# A nanobody meets the glycine cleavage H protein

The starting design is a nanobody modelled against the strands and loops of its target, the lipoyl-binding domain of glycine cleavage system H protein from Anaeromyxobacter dehalogenans. Its CDR3 loop lies across acidic and hydrophobic surface, while CDR1, CDR2 and the framework sit alongside.

Target: AIVVGITDFAQQQLGDVVYVELPDVGDPVKKGESFGVVESTKAVSELFAPISGKVIEVNDPLSDAPETINEDPYEEGWMITIE

Starting design: EVQLVESGGGVVQPGGSLRLSCAASGFTLSRYLGYWYRQAAGIERELIASINRKGRLFYVDSVKGRFTISRDNSENTMYLQMNSLRAEDTGLYYCTARRYRRGLGRITIEEEYWGQGTLVTVSS

A model of the two together, with the target as the first chain:
């Protein structure tokens, strides 16, 4: 399984994250295609899948606390897990 | 015809209040993510407040506690109540509605609508 999120550099470039649109558990994802969207005060950016597979876990708390992506992009700010 | 129309802008003294309206026609606003953006002279347009489909609210720090975004589904209209206005709040205010499409392993922007803007001037 692969855990997917964005880098510290990417969250710095985006600015304050205000919304994420993520898939549901069970959804297919396709390598190189957008699996979701992150919105910040500055921009709306697509999130691209690094591999094809099925979403087996989604970080549901991000819907209520998207700023977690800015605060801790590598640990609490994870987004989805792909099998 | 699909459109968003802002109204309620004007000239107000510091400390005053204004209520901006964003009326949607041709689509159901509550099925979209809703936003207010602000553009001051010489500065890039930036998000100041948003409301998602479930009613979760976001505000930038500079307006938190002073501005309130809301949506009235029966009137198909989104609002921005602006209190305790300051000179730095002067600018052109835009409302936006956005919806994403899901399917076939991707999420993309399906529709995005912008209003024409309504001017707010805070001066003594």
């Amino acid at each position: 399984a692969i855990v997917v999120g964005i880098t510290d550099f990417a969250q710095q470039q985006l600015g304050d994250v205000v919304y994420v649109e993520l898939p549901d558990v069970g959804d297919p994802v396709k390598k190189g295609e957008s699996f979701g969207v992150v919105e910040s005060t500055k921009a709306v950016s697509e999130l691209f899948a690094p591999i094809s597979g099925k979403v087996i876990e989604v970080n549901d708390p991000l819907s209520d606390a998207p700023e977690t992506i800015n605060e801790d992009p590598y640990e609490e700010g994870w987004m989805i897990t792909i099998e | 015809e699909v459109q968003l129309v802002e109204s309620g802008g004007g000239v107000v003294q510091p400390g005053g209040s204004l209520r901006l309206s964003c009326a949607a026609s041709g689509f159901t606003l509550s099925r979209y993510l809703g936003y207010w953006y602000r553009q001051a002279a010489g500065i890039e347009r930036e998000l100041i407040a948003s409301i998602n489909r479930k009613g979760r609210l976001f505000y930038v720090d500079s307006v938190k506690g002073r501005f309130t975004i809301s949506r009235d589904n029966s009137e198909n209209t989104m609002y921005l109540q602006m209190n305790s206005l300051r000179a730095e709040d002067t600018g052109l205010y835009y409302c936006t509605a956005r919806r994403y499409r899901r399917g076939l392993g991707r999420i993309t922007i399906e529709e995005e609508y912008w209003g024409q803007g309504t001017l707010v001037t805070v001066s003594s």

All structures and binding outcomes here are computed, and none has been measured in an experiment. Numbering runs sequentially along each chain. Each variant is compared with the template, meaning the best design so far.

## Around the target's Tyr19 and Glu39

Problem: What do L33E, Y35R and G105A do together? The binder's Leu33 rests on target Tyr19, Tyr35 hydrogen-bonds to target Glu39, and Gly105 skims the surface around target Pro28.

Solution: The variant scores far below the template and cannot be placed reliably. Putting charges where neutral side chains fit may be responsible, but no substitution is isolated.

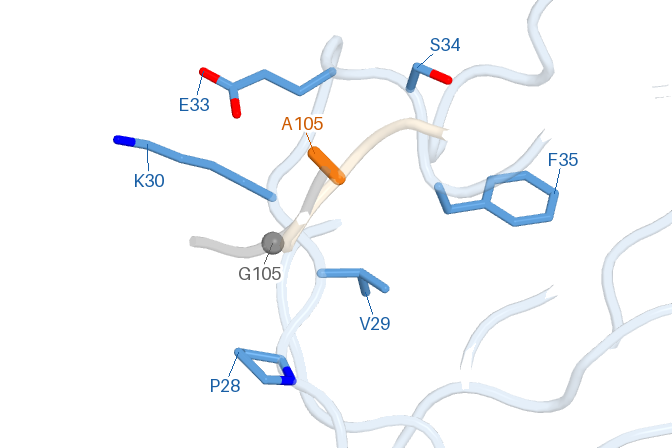
G105A is overlaid on the template's pose near target Pro28, Val29 and Ser34, with the old side chain gray, the new one orange and target residues blue. Dashes in these pictures mark polar contacts in a single prediction; the text follows the consensus of the predictions, so the two can differ.

Problem: The binder's Asn52 grazes target Tyr19. What happens with N52F?

Solution: Predicted affinity decreases sharply, and no dependable binding mode emerges. Aromatic rings can stack, but this spot probably lacks room for phenylalanine.

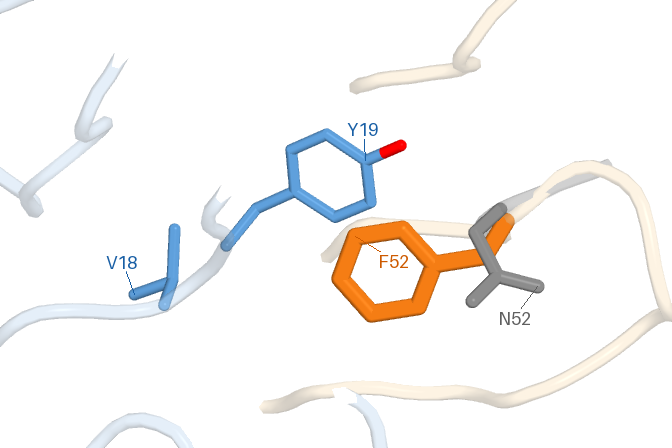
N52F is overlaid on the template's pose beside target Val18 and Tyr19.

Problem: How do L33I, R102M and T108K fare? The binder's Leu33 meets target Tyr19, Arg102 forms salt bridges with target Glu21 and Asp24, and Thr108 brushes target Glu46.

Solution: This is a much poorer predicted binder, with an uncertain position. Methionine cannot replace arginine's charge pairing, though the other substitutions may also contribute.

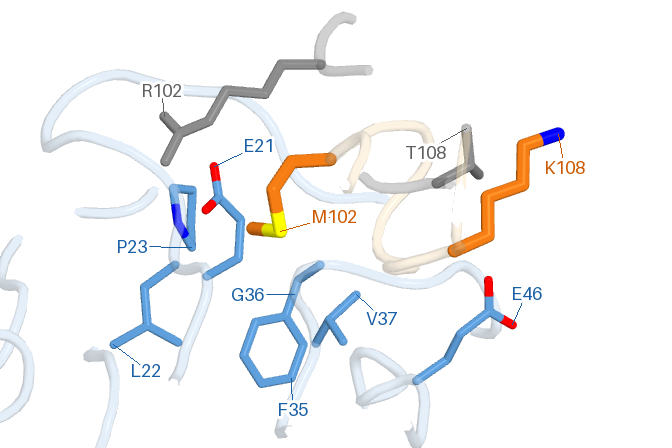
R102M and T108K are overlaid on the template's pose near target Glu21, Leu22 and Glu46.

Problem: What follows from Y35H, F58V and I107Y? The binder's Tyr35 contacts target Glu39, and Phe58 covers target Val18 and Thr41. Binder Ile107 nestles among target Glu21, Leu22, Pro23, Phe35 and Gly36, its backbone hydrogen-bonded to Ser34.

Solution: The modelled interface deteriorates. His35 keeps the hydrogen bond to Glu39 but not the packing, Val58 loses Thr41, and Tyr107 loses Leu22, Pro23 and the bonds to Ser34. Binder Arg102 also gives up target Glu21, and binder Asp61 approaches the like-charged target Asp16. The cost is plausibly spread across these changes.

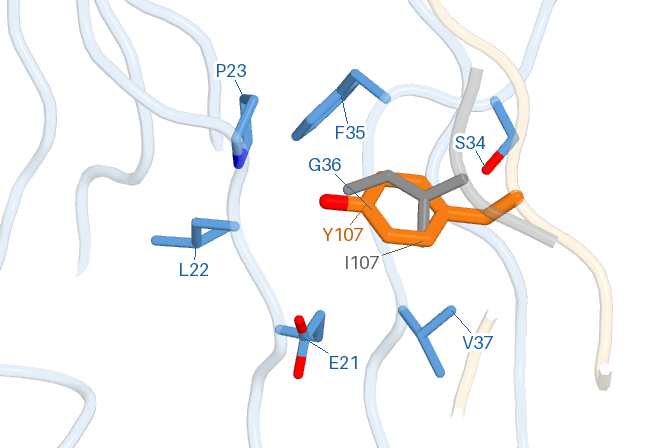
I107Y is shown among target Glu21, Pro23, Ser34 and Phe35.

## CDR3 and the target's Glu33 edge

Problem: The binder's Leu104 makes only glancing contact with target Glu33. What does L104G change?

Solution: Predicted affinity is essentially unchanged, and the template stays. Gly104 lightly touches target Pro28, and the leucine side chain appears dispensable.

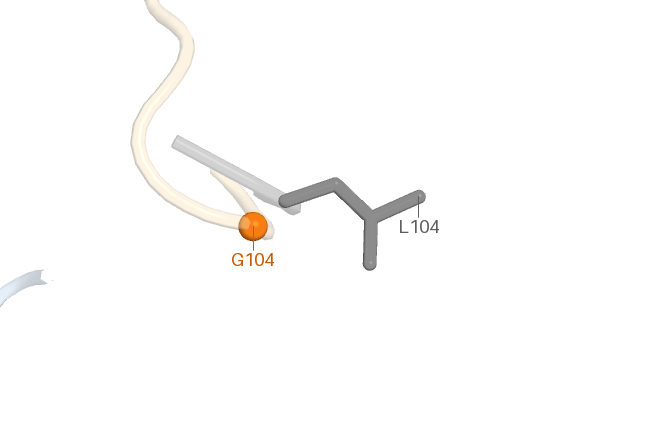
L104G is shown with no target residue close enough to draw.

Problem: The binder's Arg106 leans against target Glu33. How does R106T compare?

Solution: It scores below the template. Threonine still lies against Glu33, so the contacts do not explain the decline.

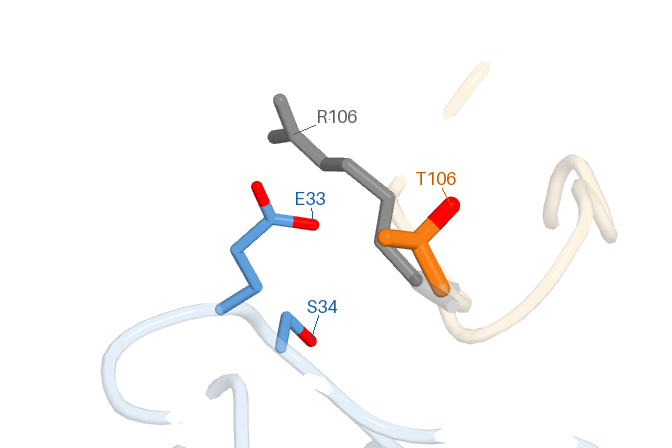
R106T is shown beside target Glu33 and Ser34.

Problem: What about R56A, R98Y and I107N? The binder's Arg56 touches target Asp64, Arg98 forms a salt bridge with target Glu39, and Ile107 occupies the patch around target Phe35.

Solution: The modelled interface deteriorates severely, leaving no trustworthy pose. Removing positive charges and making a hydrophobic contact polar could both matter.

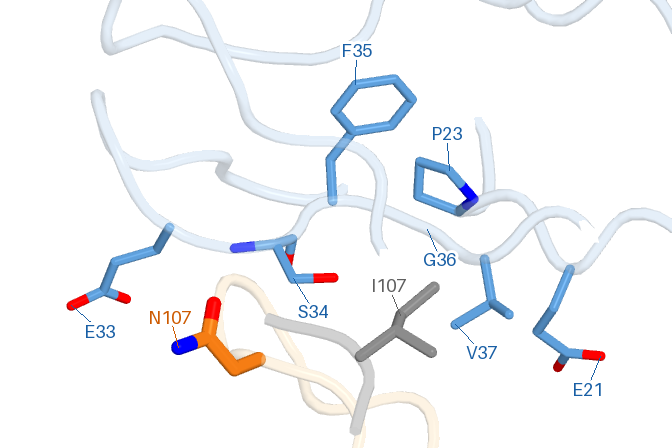
I107N is overlaid on the template's pose near target Pro23, Ser34 and Phe35.

## CDR1 and CDR2 beside the target's Tyr19

Problem: How do L29I, L33N and L104G combine? The binder's Leu29 has no steady target contact, Leu33 rests on target Tyr19, and Leu104 grazes target Glu33.

Solution: Predicted affinity increases, and all three substitutions enter the template. Asn33 only brushes target Tyr19 and Glu39, Gly104 skims target Pro28, and Ile29 still lacks a steady partner. Binder Tyr100 stops packing against Glu39. These contacts do not explain the gain. L104G alone is neutral, which hints at a role for the CDR1 substitutions without separating them.

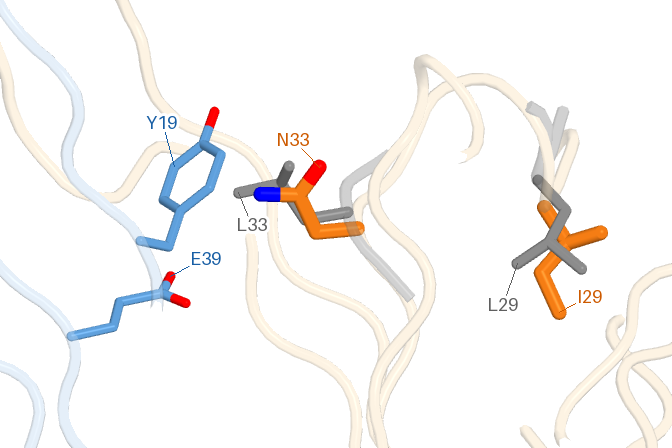
L33N and L29I are shown with target Tyr19 and Glu39.

Problem: The binder's Asn52 now sits more closely against target Tyr19. What does N52F do in this setting?

Solution: Again it scores far below the template, with no reliable placement. The same result in both backgrounds suggests that the position needs a small or polar side chain.

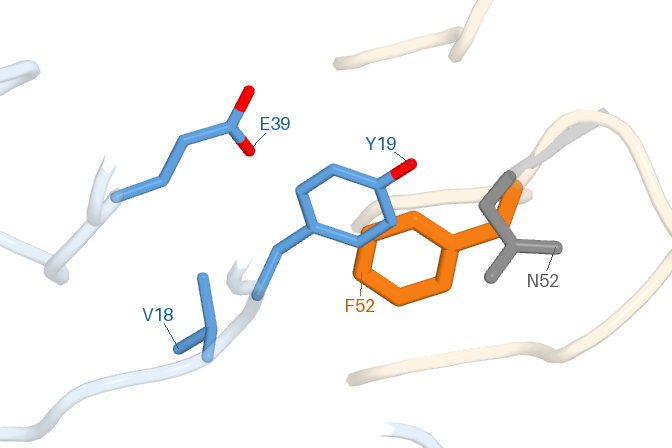
N52F is overlaid on the template's pose near target Val18, Tyr19 and Glu39.

## CDR3 along the acidic surface

Problem: What happens when N52F comes with R102K and E111D? The binder's Asn52 meets target Tyr19, Arg102 pairs with target Glu21 and Asp24, and Glu111 makes no lasting target contact.

Solution: Predicted affinity decreases steeply, and the pose is unresolved. N52F alone does as much, so this says little about its companions.

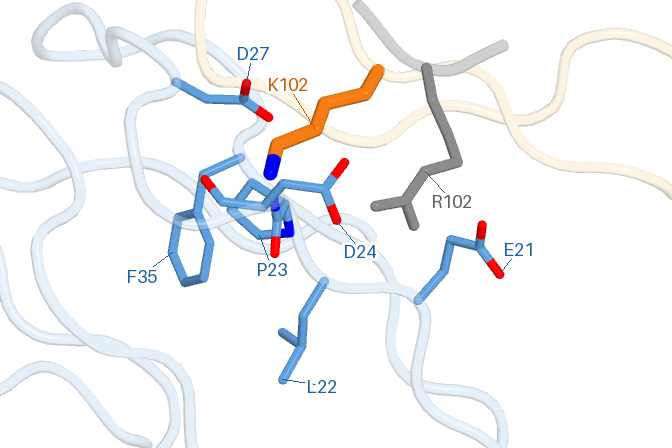
R102K is overlaid on the template's pose near target Glu21, Leu22 and Asp24.

Problem: The binder's Arg106 still lies against target Glu33. How does R106T fare on this template?

Solution: This time it scores about level, and is not kept. Thr106 retains the Glu33 contact, while the backbone of binder Gly104 gains a hydrogen bond to target Lys30, perhaps offsetting the earlier cost.

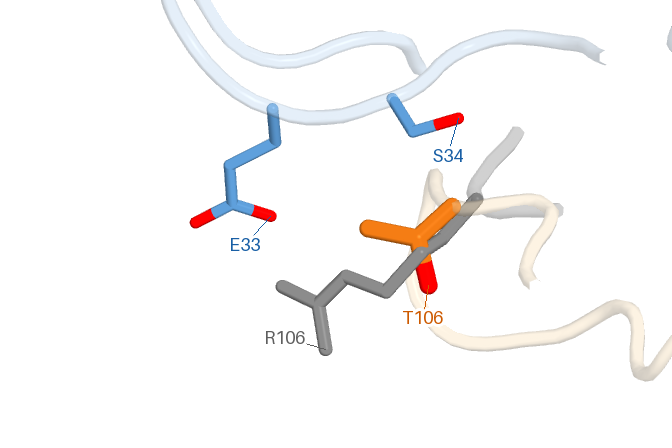
R106T is shown next to target Glu33 and Ser34.

Problem: What does R102K do alone? Besides pairing with target Glu21 and Asp24, the binder's Arg102 hydrogen-bonds to the backbone of target Leu22.

Solution: Predicted affinity holds steady, and the template keeps arginine. Lysine preserves the Asp24 and Leu22 bonds but loses Glu21. Binder Asn33 and Tyr100 gain packing against target Tyr19 and Glu39, respectively. A long, positive side chain seems sufficient here.

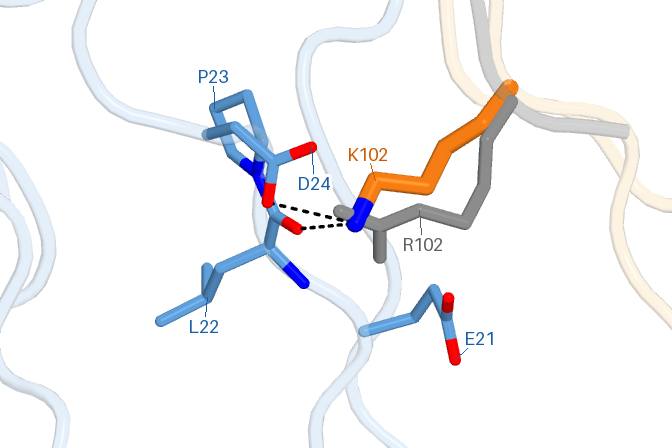
R102K is shown with target Glu21, Leu22 and Asp24.

Problem: What comes of N33Y, R102Y and G105I? The binder's Asn33 lightly touches target Tyr19 and Glu39, Arg102 bridges target Glu21 and Asp24, and Gly105 skims target Pro28, Val29, Ser34 and Phe35.

Solution: The result is a far poorer predicted binder that settles into no convincing pose. Added bulk, lost charge or both may be responsible.

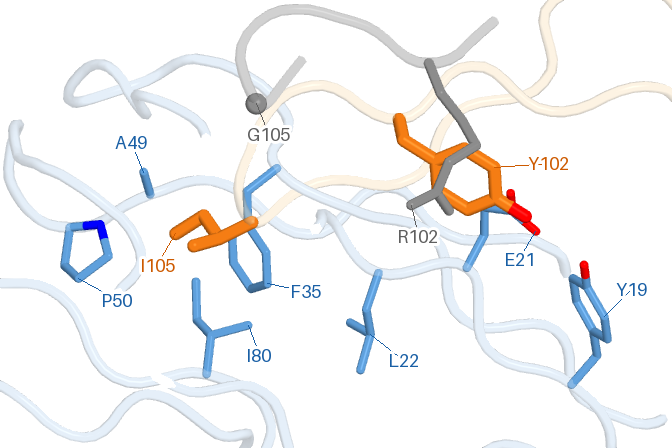
R102Y and G105I are overlaid on the template's pose near target Glu21, Leu22 and Phe35.

Problem: How does the design respond to N33Y, G105N and T108S? The binder's Asn33, Gly105 and Thr108 make faint contacts around target Tyr19, Pro28 and Glu46, respectively.

Solution: It scores far below the template, and its placement is doubtful. Binder Arg102 is intact, so crowding at position 33 or 105 is a plausible cause. Light contact need not mean spare room.

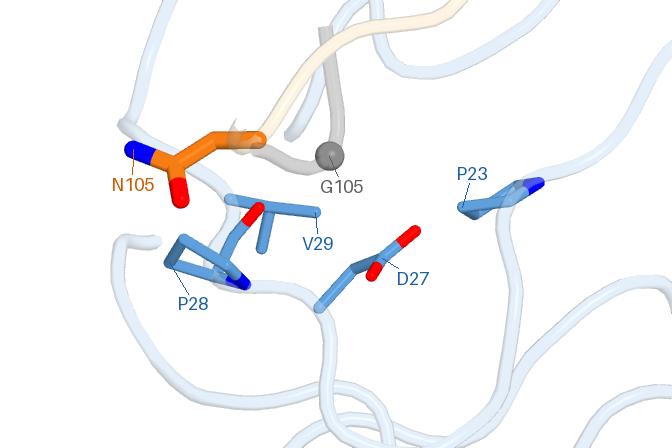
G105N is overlaid on the template's pose near target Pro23, Asp27, Pro28 and Val29.

Problem: What is the effect of F58W, Y100K and G104I? The binder's Phe58 covers target Val18 and Thr41, and Gly104 grazes target Pro28. Binder Tyr100 lies across target Tyr19, Glu21 and Val37 and hydrogen-bonds to Glu39.

Solution: The modelled interface deteriorates greatly, and new contacts cannot be read with confidence. Despite the nearby acids, lysine may be a poor stand-in for tyrosine's broad ring, although the other substitutions could share the blame.

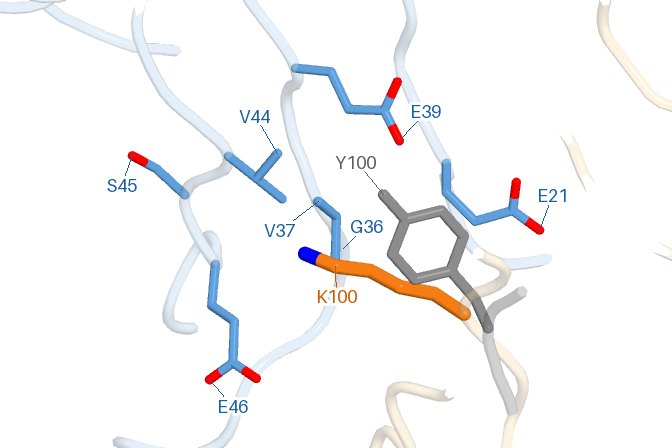
Y100K is overlaid on the template's pose near target Glu21, Val37 and Glu39.

## Beside the target's Glu33 and Ser34

Problem: R106G removes the binder side chain that rests on target Glu33. What follows?

Solution: Predicted affinity barely moves, and the template is retained. Gly106 brushes target Pro28 and Ser34, while binder Thr108 gains a hydrogen bond to target Glu46, which may compensate for the lost contact.

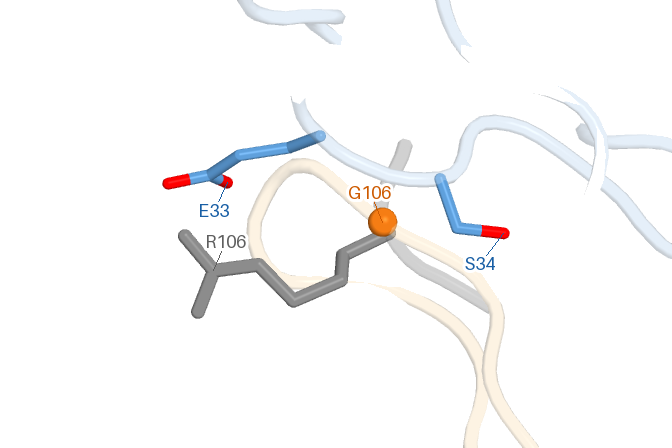
R106G is shown near target Glu33 and Ser34.

Problem: R106F puts a ring in place of that same binder arginine beside target Glu33. What follows?

Solution: This is a better predicted binder, and it becomes the template. Phe106 lies against target Ser34, binder Tyr100 regains packing with target Glu39, and binder Thr108 hydrogen-bonds to target Glu46. Glycine also produces that bond without a gain, so the added packing is the likelier explanation.

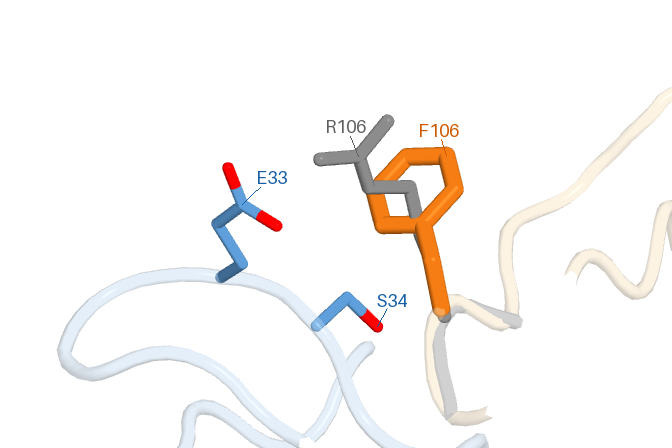
R106F is shown beside target Glu33 and Ser34.

## The whole interface

The best design carries L29I, L33N, L104G and R106F. It scores far above the starting design, and its predicted interface is moderately confident.

Final design: EVQLVESGGGVVQPGGSLRLSCAASGFTISRYNGYWYRQAAGIERELIASINRKGRLFYVDSVKGRFTISRDNSENTMYLQMNSLRAEDTGLYYCTARRYRRGGGFITIEEEYWGQGTLVTVSS

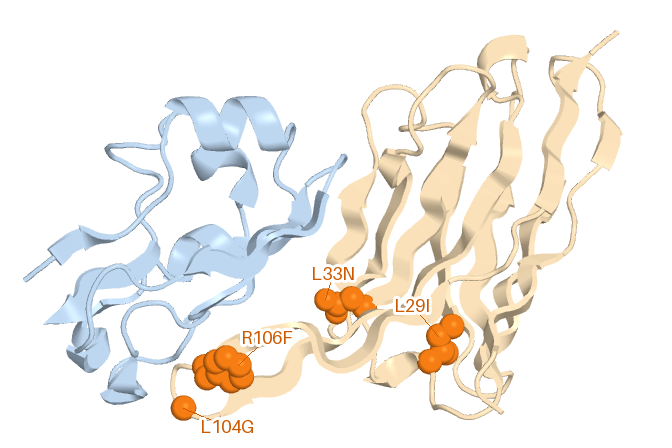
The final complex is shown with the target pale blue, the binder pale orange and the side chains that differ from the start as orange spheres.

The predictions favor a binder that answers this target's acids while covering its hydrophobic patches. Binder Tyr35, Arg98 and Tyr100 converge on target Glu39, and arginine or lysine at binder position 102 pairs with target Asp24. Binder Leu47 and Phe58 supply hydrophobic cover for target Val18 and Thr41, while the aliphatic Ile107 fits around target Pro23 and Phe35 and bonds through its backbone to Ser34. At binder position 106, phenylalanine does best among the residues tried, and position 104 needs no side chain.

The clearest thing to avoid is phenylalanine at binder position 52. The predictions also lean against enlarging Gly105, placing tyrosine at position 33, removing the charge at 102, or replacing Tyr100 or Ile107, though that evidence comes only from combined substitutions.